The target was a DUF4352 domain-containing protein from an uncultured Acetatifactor species. Its binding site consisted largely of loops, with short stretches of helix and strand, and presented aromatic side chains interspersed with acidic ones.

The target sequence was: MKIPRSYEEPQEETKDKYHVGDTWENKTLRMTYTSCYEFTEYNQYNAPADGNKIICAEFEFENIGSSDTTVMYTDFHGYADGYEVNQSYAPDGTGMDFSVKMSAGRKGTGKVAFEVPEGAQEIEIEFSPNFWTSENVIFVYE

The starting design, a 74-residue minibinder with two helices, was: QTYEEISAEKAQQMAKLAEKIKNHAIRYEILKEQAETDGDAEGVARSAKRKLDQMLLKLSEFMSSYIEVAEARQ

In silico complex, binder last:
């Protein structure tokens, strides 16, 4: 049982990790983690370095706020076993639109891809809806 | 949050984004040249260009936000 004097502390311990099929939302954005998979249909120009692989995650978004919002690939960060990894330029696995612009009430979809070590055990995708704040959401790659 | 704290944090974030922009621009120029003779590079070059354009847009938004805060302090 956690100590009640640290309400800010339970936020760290109660950080929910989201799995495929889960939905997260804040005051302005609803986000569903729809799938994740290894992308293997790359060519020589977007192939991972030796010893790495490319993973992809797909999301659905809904603007549940009252003004325009945009989700960009720069809002996503990948981690493998605690180390930040780079996004991948894999065109077939990441789709063509890394910017999802939505007026109020509209929906969109997006894909992100990361290059991770083949042997990585814990791969996580972090979404930061507003880089001016510390708000973040963790999605688990299985 | 104070002006000084916001300015230092935002400057660091802008510097990190600028470094990413530099690296992506270099890669984009290489891919663009390769795409002149290899169609397999064309899609990758297009994706790199889109990412570069979005990073530039994000940097512009950072700069505008920073300027607005600095002007409000006058």
């Amino acid at each position: 049982m956690k100590i009640p004097r640290s309400y800010e502390e339970p936020q760290e311990e109660t950080k929910d990790k989201y799995h495929v099929g889960d939905t997260w939302e804040n005051k302005t954005l609803r986000m569903t983690y729809t799938s994740c998979y290894e992308f293997t249909e790359y060519n020589q120009y977007n192939a991972p370095a030796d010893g790495n692989k490319i993973i992809c995650a797909e999301f659905e978004f809904e603007n549940i706020g009252s003004s325009d919002t945009t989700v960009m690939y720069t809002d996503f960060h990948g981690y493998a076993d605690g180390y930040e990894v780079n996004q991948s330029y894999a065109p077939d696995g990441t789709g063509m639109d890394f910017s999802v612009k939505m007026s109020a009430g509209r929906k969109g979809t997006g894909k992100v891809a990361f290059e991770v070590p083949e042997g990585a055990q814990e791969i996580e995708i972090e979404f930061s809806p507003n880089f001016w704040t510390s708000e973040n959401v963790i999605f688990v790659y299985e | 949050q104070t002006y000084e704290e916001i300015s230092a944090e935002k400057a660091q974030q802008m510097a990190k984004l600028a470094e990413k922009i530099k690296n992506h621009a270099i890669r984009y120029e290489i891919l663009k040249e390769q795409a002149e003779t290899d169609g397999d590079a064309e899609g990758v070059a297009r994706s790199a260009k889109r990412k570069l354009d979005q990073m530039l847009l994000k940097l512009s938004e950072f700069m505008s936000s920073y300027i607005e805060v600095a002007e409000a302090r006058q």

At one end of the starting interface, the turn between the binder's helices enclosed target Tyr45. The middle of the binder lay over target Tyr73 and Tyr89, and its far end met target Phe131 and Trp132. All structures and outcomes were computed, and none was tested by experiment. Each mutant was made from, and compared with, the current lead, which was initially the starting design.

Changing lysine 20 to alanine and glycine 43 to phenylalanine was predicted to weaken binding. Binder Lys20 had only grazed target His77, and Gly43, early in the second helix, had no consistent partner. The mutant could not be placed reliably on the target, so its contacts offered no explanation.

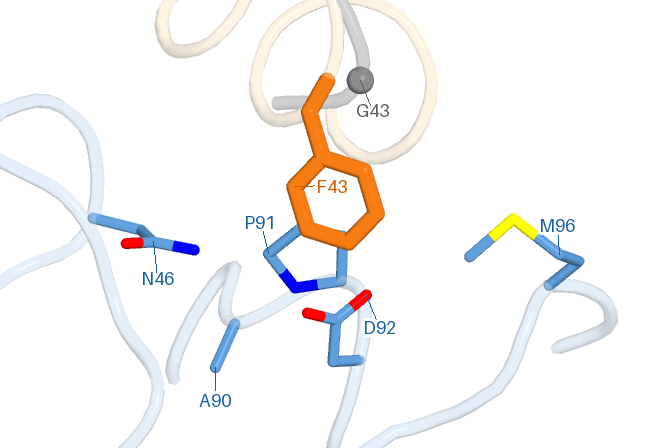
Glycine 43 to phenylalanine, overlaid on the earlier pose near target Asn46, Pro91 and Asp92, with the old residue in gray, the new in orange and the target in blue. The close-ups each come from a single predicted structure, whose polar contacts are dashed; some don't hold up in repeat predictions, and the text doesn't count them.

A mutant combining lysine 20 to tyrosine with alanine 48 to leucine ranked far lower. Binder Ala48 had rested against target Tyr89, where leucine may have been too large to fit. No dependable model of the complex emerged to confirm this or to rule out an effect of the new tyrosine.

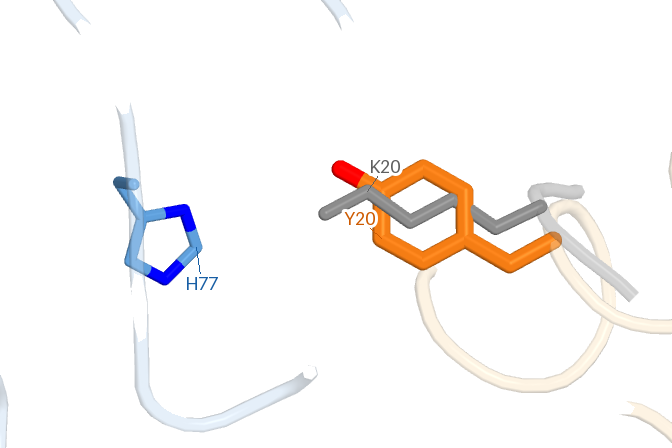
Lysine 20 to tyrosine, overlaid on the earlier pose beside target His77.

The replacements phenylalanine 62 to arginine and arginine 73 to asparagine were predicted to boost binding greatly. Binder Phe62 had lain against target Phe131 and Trp132, whereas Arg62 kept the Phe131 contact and formed a salt bridge with target Asp75. Arginine, with its long stem and charged tip, plausibly suited this border between aromatic and acidic surfaces. Binder Asn73 touched target Lys2 and hydrogen-bonded to its backbone, where the old arginine had made no lasting contact. Target Trp132 also gained a hydrogen bond from binder Ser65 and packing from Val69. Both replacements were carried forward in the new lead, their separate contributions unresolved.

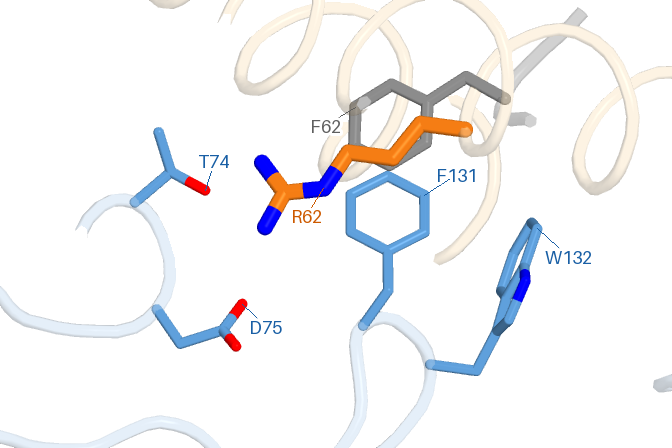
Phenylalanine 62 to arginine, with target Thr74, Asp75, Phe131 and Trp132.

Introducing tyrosine 3 to tryptophan and serine 47 to tryptophan left the ranking essentially unchanged. Binder position 3 exchanged target Met1 and Ile3 for Trp132. At position 47, a hydrogen bond to target Asp97 gave way to one with the backbone of Tyr89, and the indole lay against target Tyr89, Pro91, Gly95 and Phe98. The added packing may merely have offset what was lost, and neither replacement was kept.

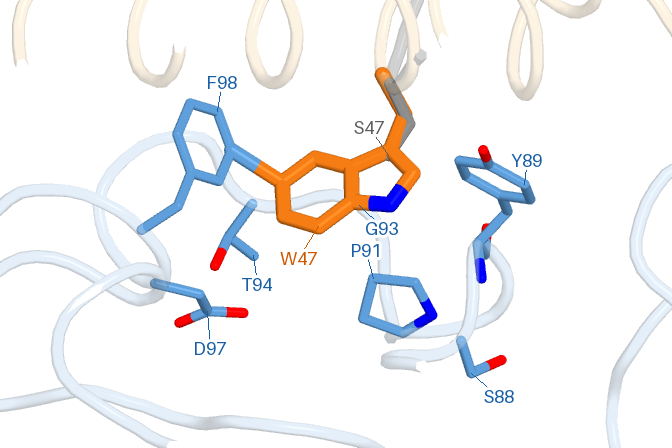
Serine 47 to tryptophan, with target Tyr89, Pro91, Asp97 and Phe98.

With lysine 20 to tryptophan and aspartate 40 to proline, the design was predicted to bind worse. In the current lead, Lys20 formed a salt bridge with target Glu84, which tryptophan traded for contact with target Tyr73 and Gln87. Binder Pro40 preserved both the backbone hydrogen bond to target Asn43 and the contact with Tyr45. The lost charge pair was therefore the more visible explanation, although proline could have carried its own cost.

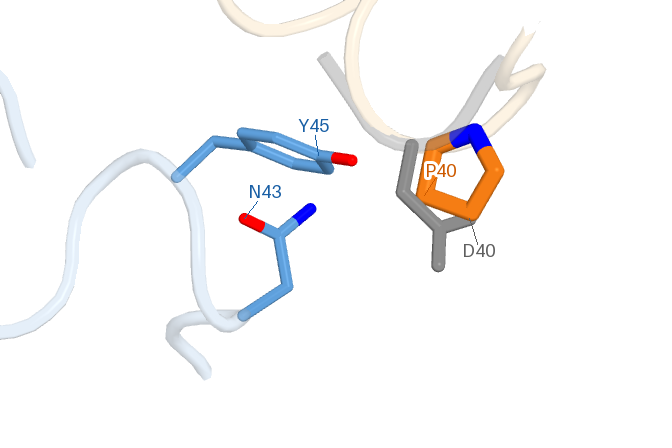
Aspartate 40 to proline, beside target Asn43 and Tyr45.

Changing threonine 2 to arginine together with isoleucine 6 to tyrosine was expected to hurt binding severely. Binder Thr2 had only brushed target Met1, but Ile6 had nestled among target Met1, Tyr7 and Trp132. A larger, more polar ring may have disrupted that hydrophobic cluster, although the mutant's placement was too uncertain to tell.

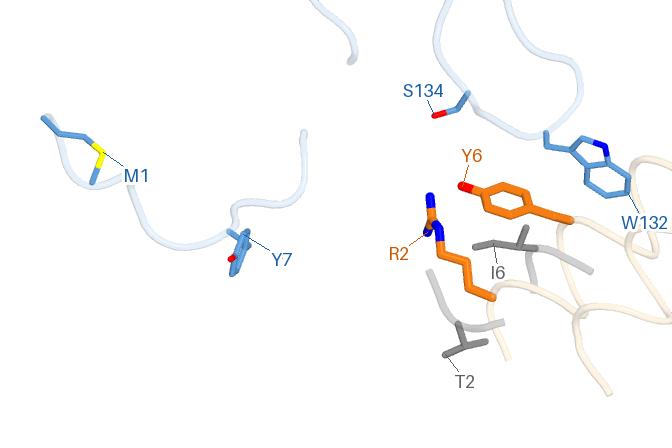
Isoleucine 6 to tyrosine and threonine 2 to arginine, with target Met1, Tyr7 and Trp132.

The pairing of lysine 20 to leucine and aspartate 38 to asparagine ranked lower. In the binder's connecting loop, Asn38 hydrogen-bonded to and packed against target Tyr45, just as aspartate had. Binder Leu20, however, lost the salt bridge to target Glu84 and found no other partner, again suggesting that a positive charge was useful there.

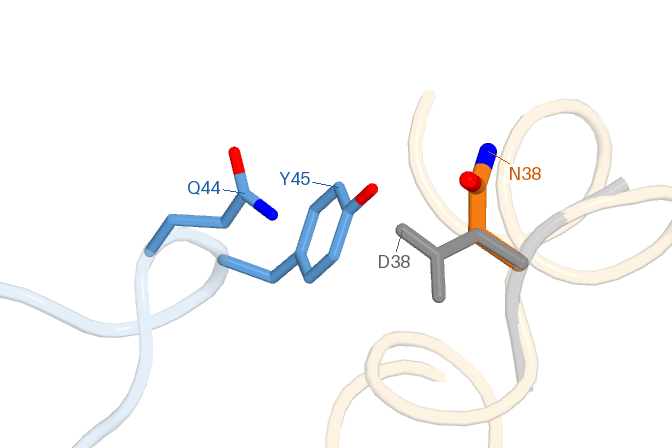
Aspartate 38 to asparagine, beside target Gln44 and Tyr45.

Valine 44 to tryptophan, made alongside asparagine 73 to glutamate, was predicted to diminish binding sharply. Binder Val44 had fitted against target Tyr45 and Asn46, and binder Asn73 had bonded to the backbone of target Lys2. No trustworthy arrangement was found for the mutant. Crowding by the indole was a plausible cause, but could not be separated from the effect of the glutamate.

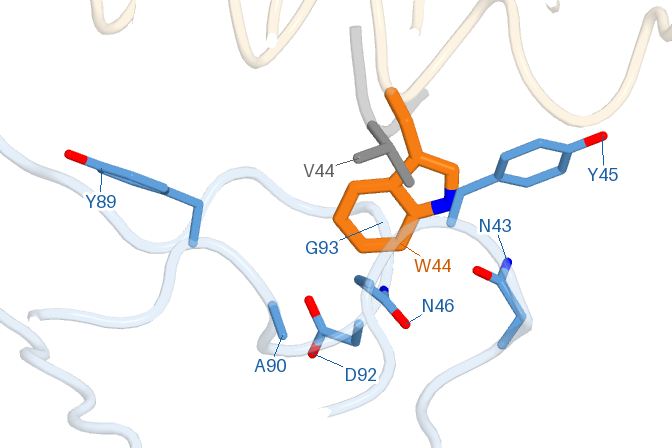
Valine 44 to tryptophan, among target Asn43, Tyr45, Asn46 and Tyr89.

The mutant bearing serine 7 to methionine and glutamine 54 to leucine ranked far higher. Binder Ser7 had made no persistent contact, whereas the longer, flexible methionine reached target Trp132. Binder Leu54 retained glutamine's contacts with target Met72 and Tyr73 and added Ser99, while binder Arg50 gained packing against target Asp97. Both replacements set nonpolar side chains against aromatic or sulfur-containing groups, which probably improved hydrophobic burial. This mutant became the current lead.

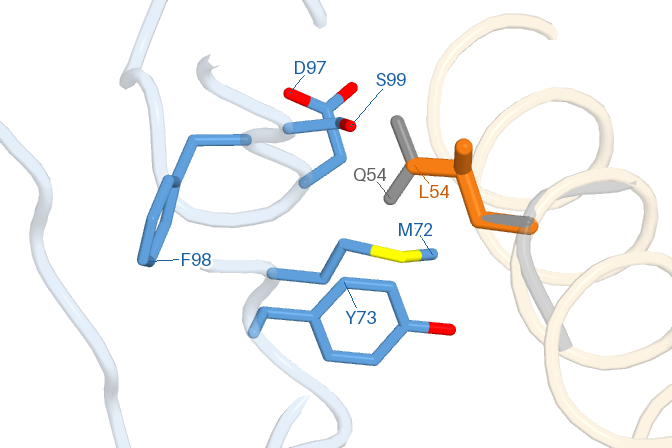
Glutamine 54 to leucine, with target Met72, Tyr73 and Ser99.

Methionine 7 to lysine and arginine 50 to isoleucine were together expected to hurt binding. Binder Lys7 no longer engaged target Trp132. Binder Arg50 had held target Asp97 through a salt bridge, packing and a hydrogen bond to its backbone, whereas isoleucine merely skimmed target Gly95 and Phe98. Either loss could have accounted for the decline, which new packing elsewhere did not offset.

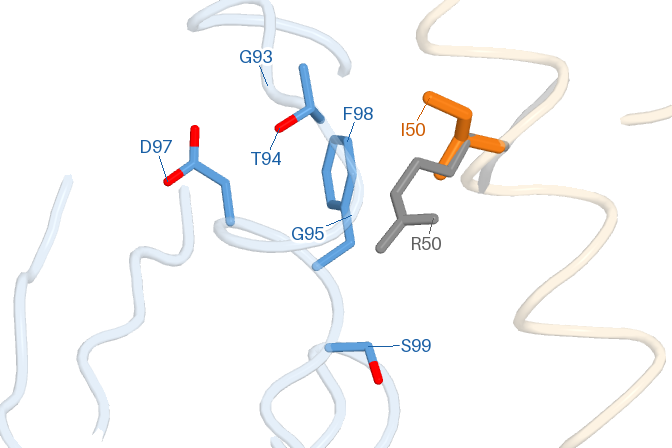
Arginine 50 to isoleucine, near target Gly95, Asp97 and Phe98.

When histidine 24 was changed to phenylalanine and arginine 46 to asparagine, the design was predicted to bind much worse. Binder Phe24 still touched target Tyr89 but could not supply histidine's hydrogen bond, and binder Ala48 lost contact with the same ring. At binder position 46, the shorter, neutral asparagine gave up the salt bridge and packing with target Asp92. One or both of these polar interactions thus appeared important.

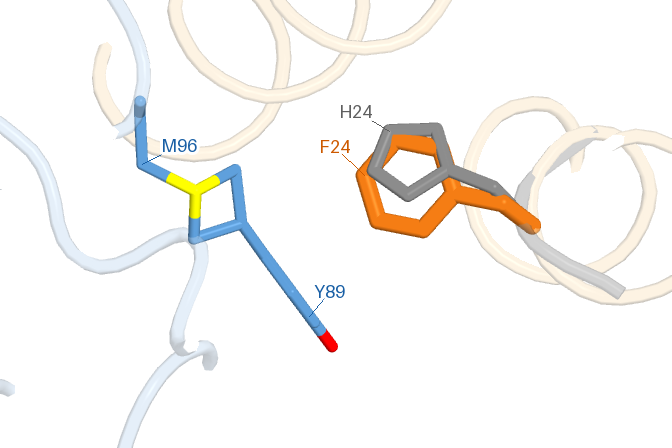
Histidine 24 to phenylalanine, with target Tyr89 and Met96.

Combining alanine 41 to tryptophan with arginine 50 to phenylalanine gave a mutant that ranked far lower. Binder Ala41 had sat against target Tyr45, perhaps leaving little room for an indole, and phenylalanine could not reproduce the salt bridge from Arg50 to target Asp97. These inferences rested on the current lead alone, because the mutant's binding mode was unresolved.

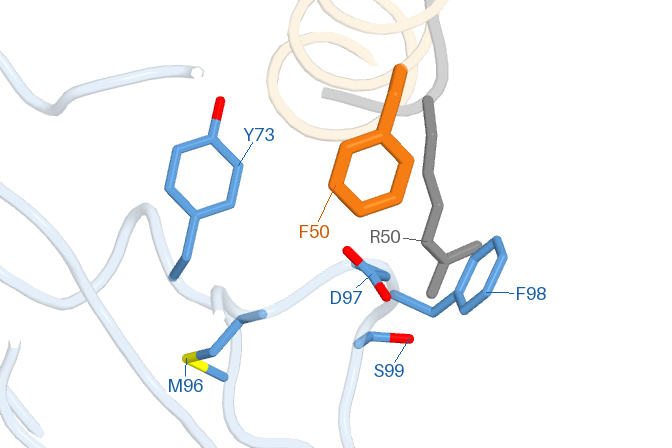
Arginine 50 to phenylalanine, with target Tyr73, Asp97 and Phe98.

Arginine 27 to isoleucine, paired with serine 65 to phenylalanine, was predicted to weaken binding substantially. Binder Ile27 stayed against target Tyr89 but lost arginine's hydrogen bond to the backbone of target Tyr45. Binder Phe65 met target Pro4 and Trp132 in place of serine's hydrogen bond to Trp132, and binder Ile6 and Val69 both lost contact with that tryptophan. The ring seemed to have gained its packing at its neighbours' expense.

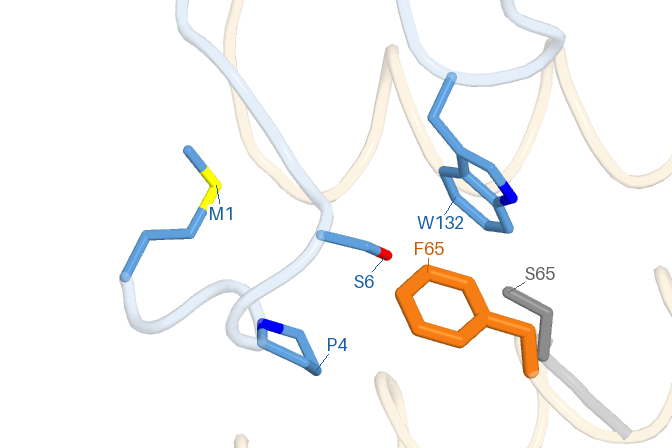
Serine 65 to phenylalanine, near target Met1, Pro4 and Trp132.

The replacements serine 47 to lysine and serine 65 to tyrosine were expected to hurt binding greatly. Binder Ser47 had hydrogen-bonded to target Asp97 and the backbone of Ala90, whereas lysine only leaned on target Phe98 and formed no salt bridge despite the nearby aspartates. Binder Tyr65 touched target Trp132 and bonded to the backbone of target Arg5, but Trp132 again lost serine's hydrogen bond and its contacts with binder Ile6 and Val69.

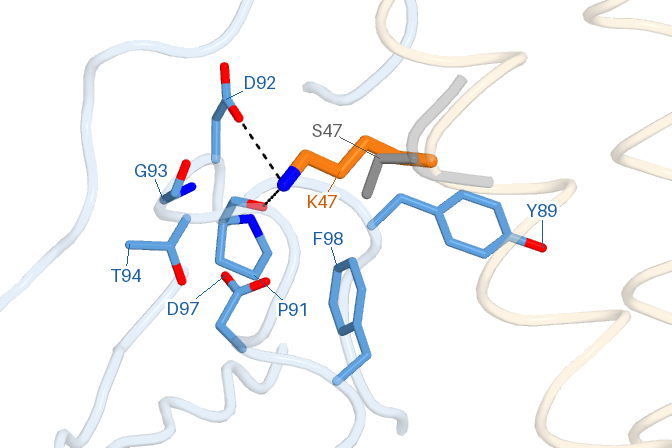
Serine 47 to lysine, with target Asp92, Asp97 and Phe98.

A design carrying glutamate 4 to aspartate and valine 44 to lysine ranked far below the current lead. Binder Glu4 had made only glancing contact with target Arg5, while Val44 had been tucked among target Tyr45, Asn46 and Pro91. A long, charged side chain in that space seemed the likelier difficulty, although the complex could not be modelled with confidence.

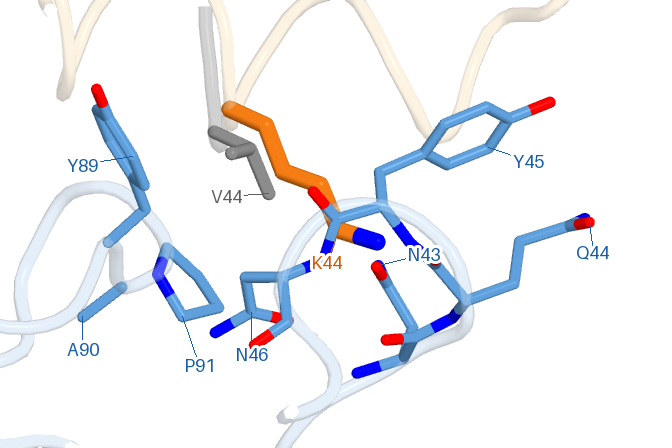
Valine 44 to lysine, overlaid on the earlier pose among target Tyr45, Asn46 and Pro91.

Changing lysine 51 to tyrosine and leucine 52 to phenylalanine was predicted to diminish binding. Binder Tyr51 kept the backbone hydrogen bond to target Tyr73 and lay among target Tyr73, Tyr89 and Phe98, but bonded to Gln87 instead of the Ser88 backbone. Binder position 52 lost its marginal contact with Tyr73. Elsewhere, binder Ser47 and Arg50 gained interactions with target Asp92, while His24 lost its hydrogen bond to target Tyr89 and Arg50 its packing on target Asp97. The added bulk may have unsettled the surrounding polar network.

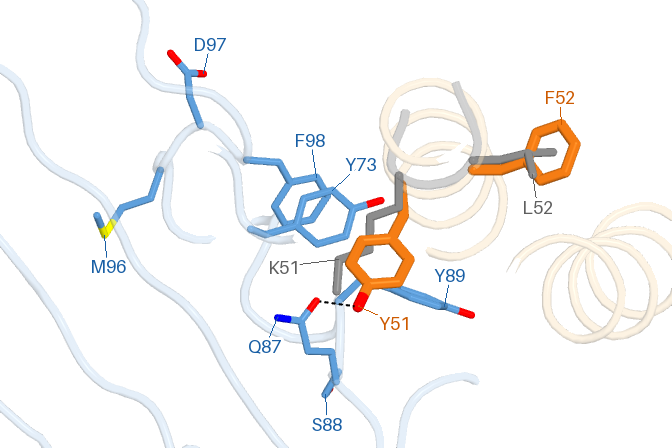
Lysine 51 to tyrosine and leucine 52 to phenylalanine, with target Tyr73, Gln87, Ser88 and Tyr89.

Serine 47 to glutamine, in combination with serine 65 to tyrosine, was predicted to weaken binding. Binder Gln47 touched target Asp92 and Phe98 without reproducing serine's hydrogen bonds. Binder Tyr65 rested on target Trp132, which once more parted from binder Ile6 and Val69. The decline was smaller than when Tyr65 had been paired with Lys47, indicating that glutamine was better tolerated than lysine in this background.

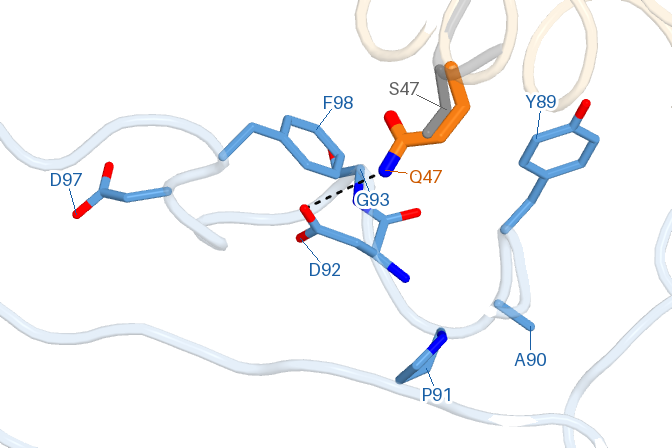
Serine 47 to glutamine, with target Ala90, Asp92, Asp97 and Phe98.

With valine 44 to phenylalanine and methionine 55 to leucine, the design ranked much lower. Binder Phe44 kept target Tyr45 and Asn46 and reached Asn43 and Gly93 instead of Pro91, while Leu55 sat more firmly on target Tyr73 and Thr74 than methionine had. However, binder Asp40 lost its hold on target Asn43 and Tyr45, and Lys51 its bond to the backbone of target Ser88. The larger ring may have wedged this end of the interface apart.

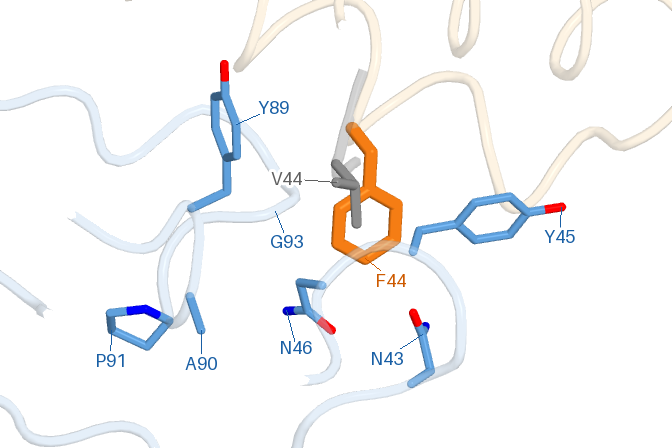
Valine 44 to phenylalanine, among target Asn43, Tyr45, Asn46 and Gly93.

Glutamine 34 to alanine and lysine 51 to methionine together made no appreciable difference to predicted binding. Binder Ala34 still touched target Tyr45, as Leu31 now did. Binder Met51 lost the bond to the backbone of target Ser88, but kept its interactions with target Tyr73 and Asp97 and added Tyr89. Lysine's slender shape may therefore have mattered more than its charge. The current lead was retained.

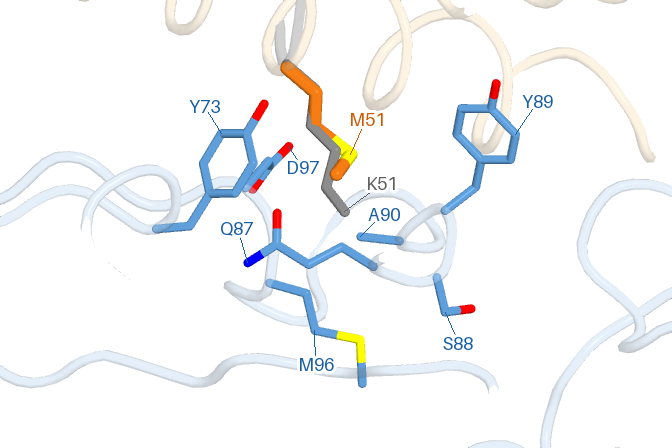
Lysine 51 to methionine, with target Tyr73, Ser88, Tyr89 and Asp97.

The best design overall carried serine 7 to methionine, glutamine 54 to leucine, phenylalanine 62 to arginine and arginine 73 to asparagine. It ranked far higher than the starting design, and its interface was predicted with confidence.

Its sequence was: QTYEEIMAEKAQQMAKLAEKIKNHAIRYEILKEQAETDGDAEGVARSAKRKLDLMLLKLSERMSSYIEVAEANQ

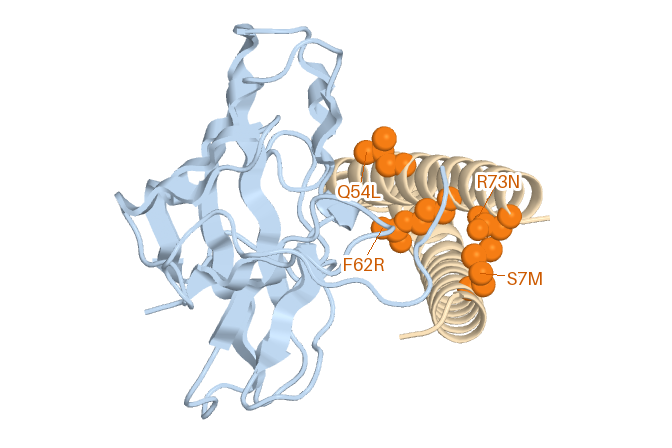
The whole final complex, with the target in pale blue, the binder in pale orange and the side chains that differ from the start as orange spheres.

Because replacements were made in pairs, the preferences of individual positions remained inferences. The predictions favored nonpolar, nonaromatic side chains against much of the target's aromatic surface: binder Ile6, Met7 and Val69 around target Trp132, and Leu54 against target Met72 and Tyr73. A small hydrogen-bonding serine at binder position 65 appeared to leave room for the packing around Trp132. Binder Arg62 and Asn73 were favored as a pair, although the final model retained only the arginine's contact with target Phe131, leaving binder Lys58 to pair with target Asp75.

The predictions also favored positive charges at binder positions 20, 46 and 50, facing target Glu84, Asp92 and Asp97 respectively, and the hydrogen bonds of binder His24 and Arg27 to target Tyr89 and the Tyr45 backbone. Binder position 51 accepted lysine or methionine, and position 47 serine or tryptophan. The changes to avoid were enlarging the compact residues at binder positions 41, 44 and 48, placing an aromatic ring at position 65, and giving up salt bridges for hydrophobic bulk. On this target, a larger side chain often gained contacts of its own while the design as a whole was predicted to bind worse.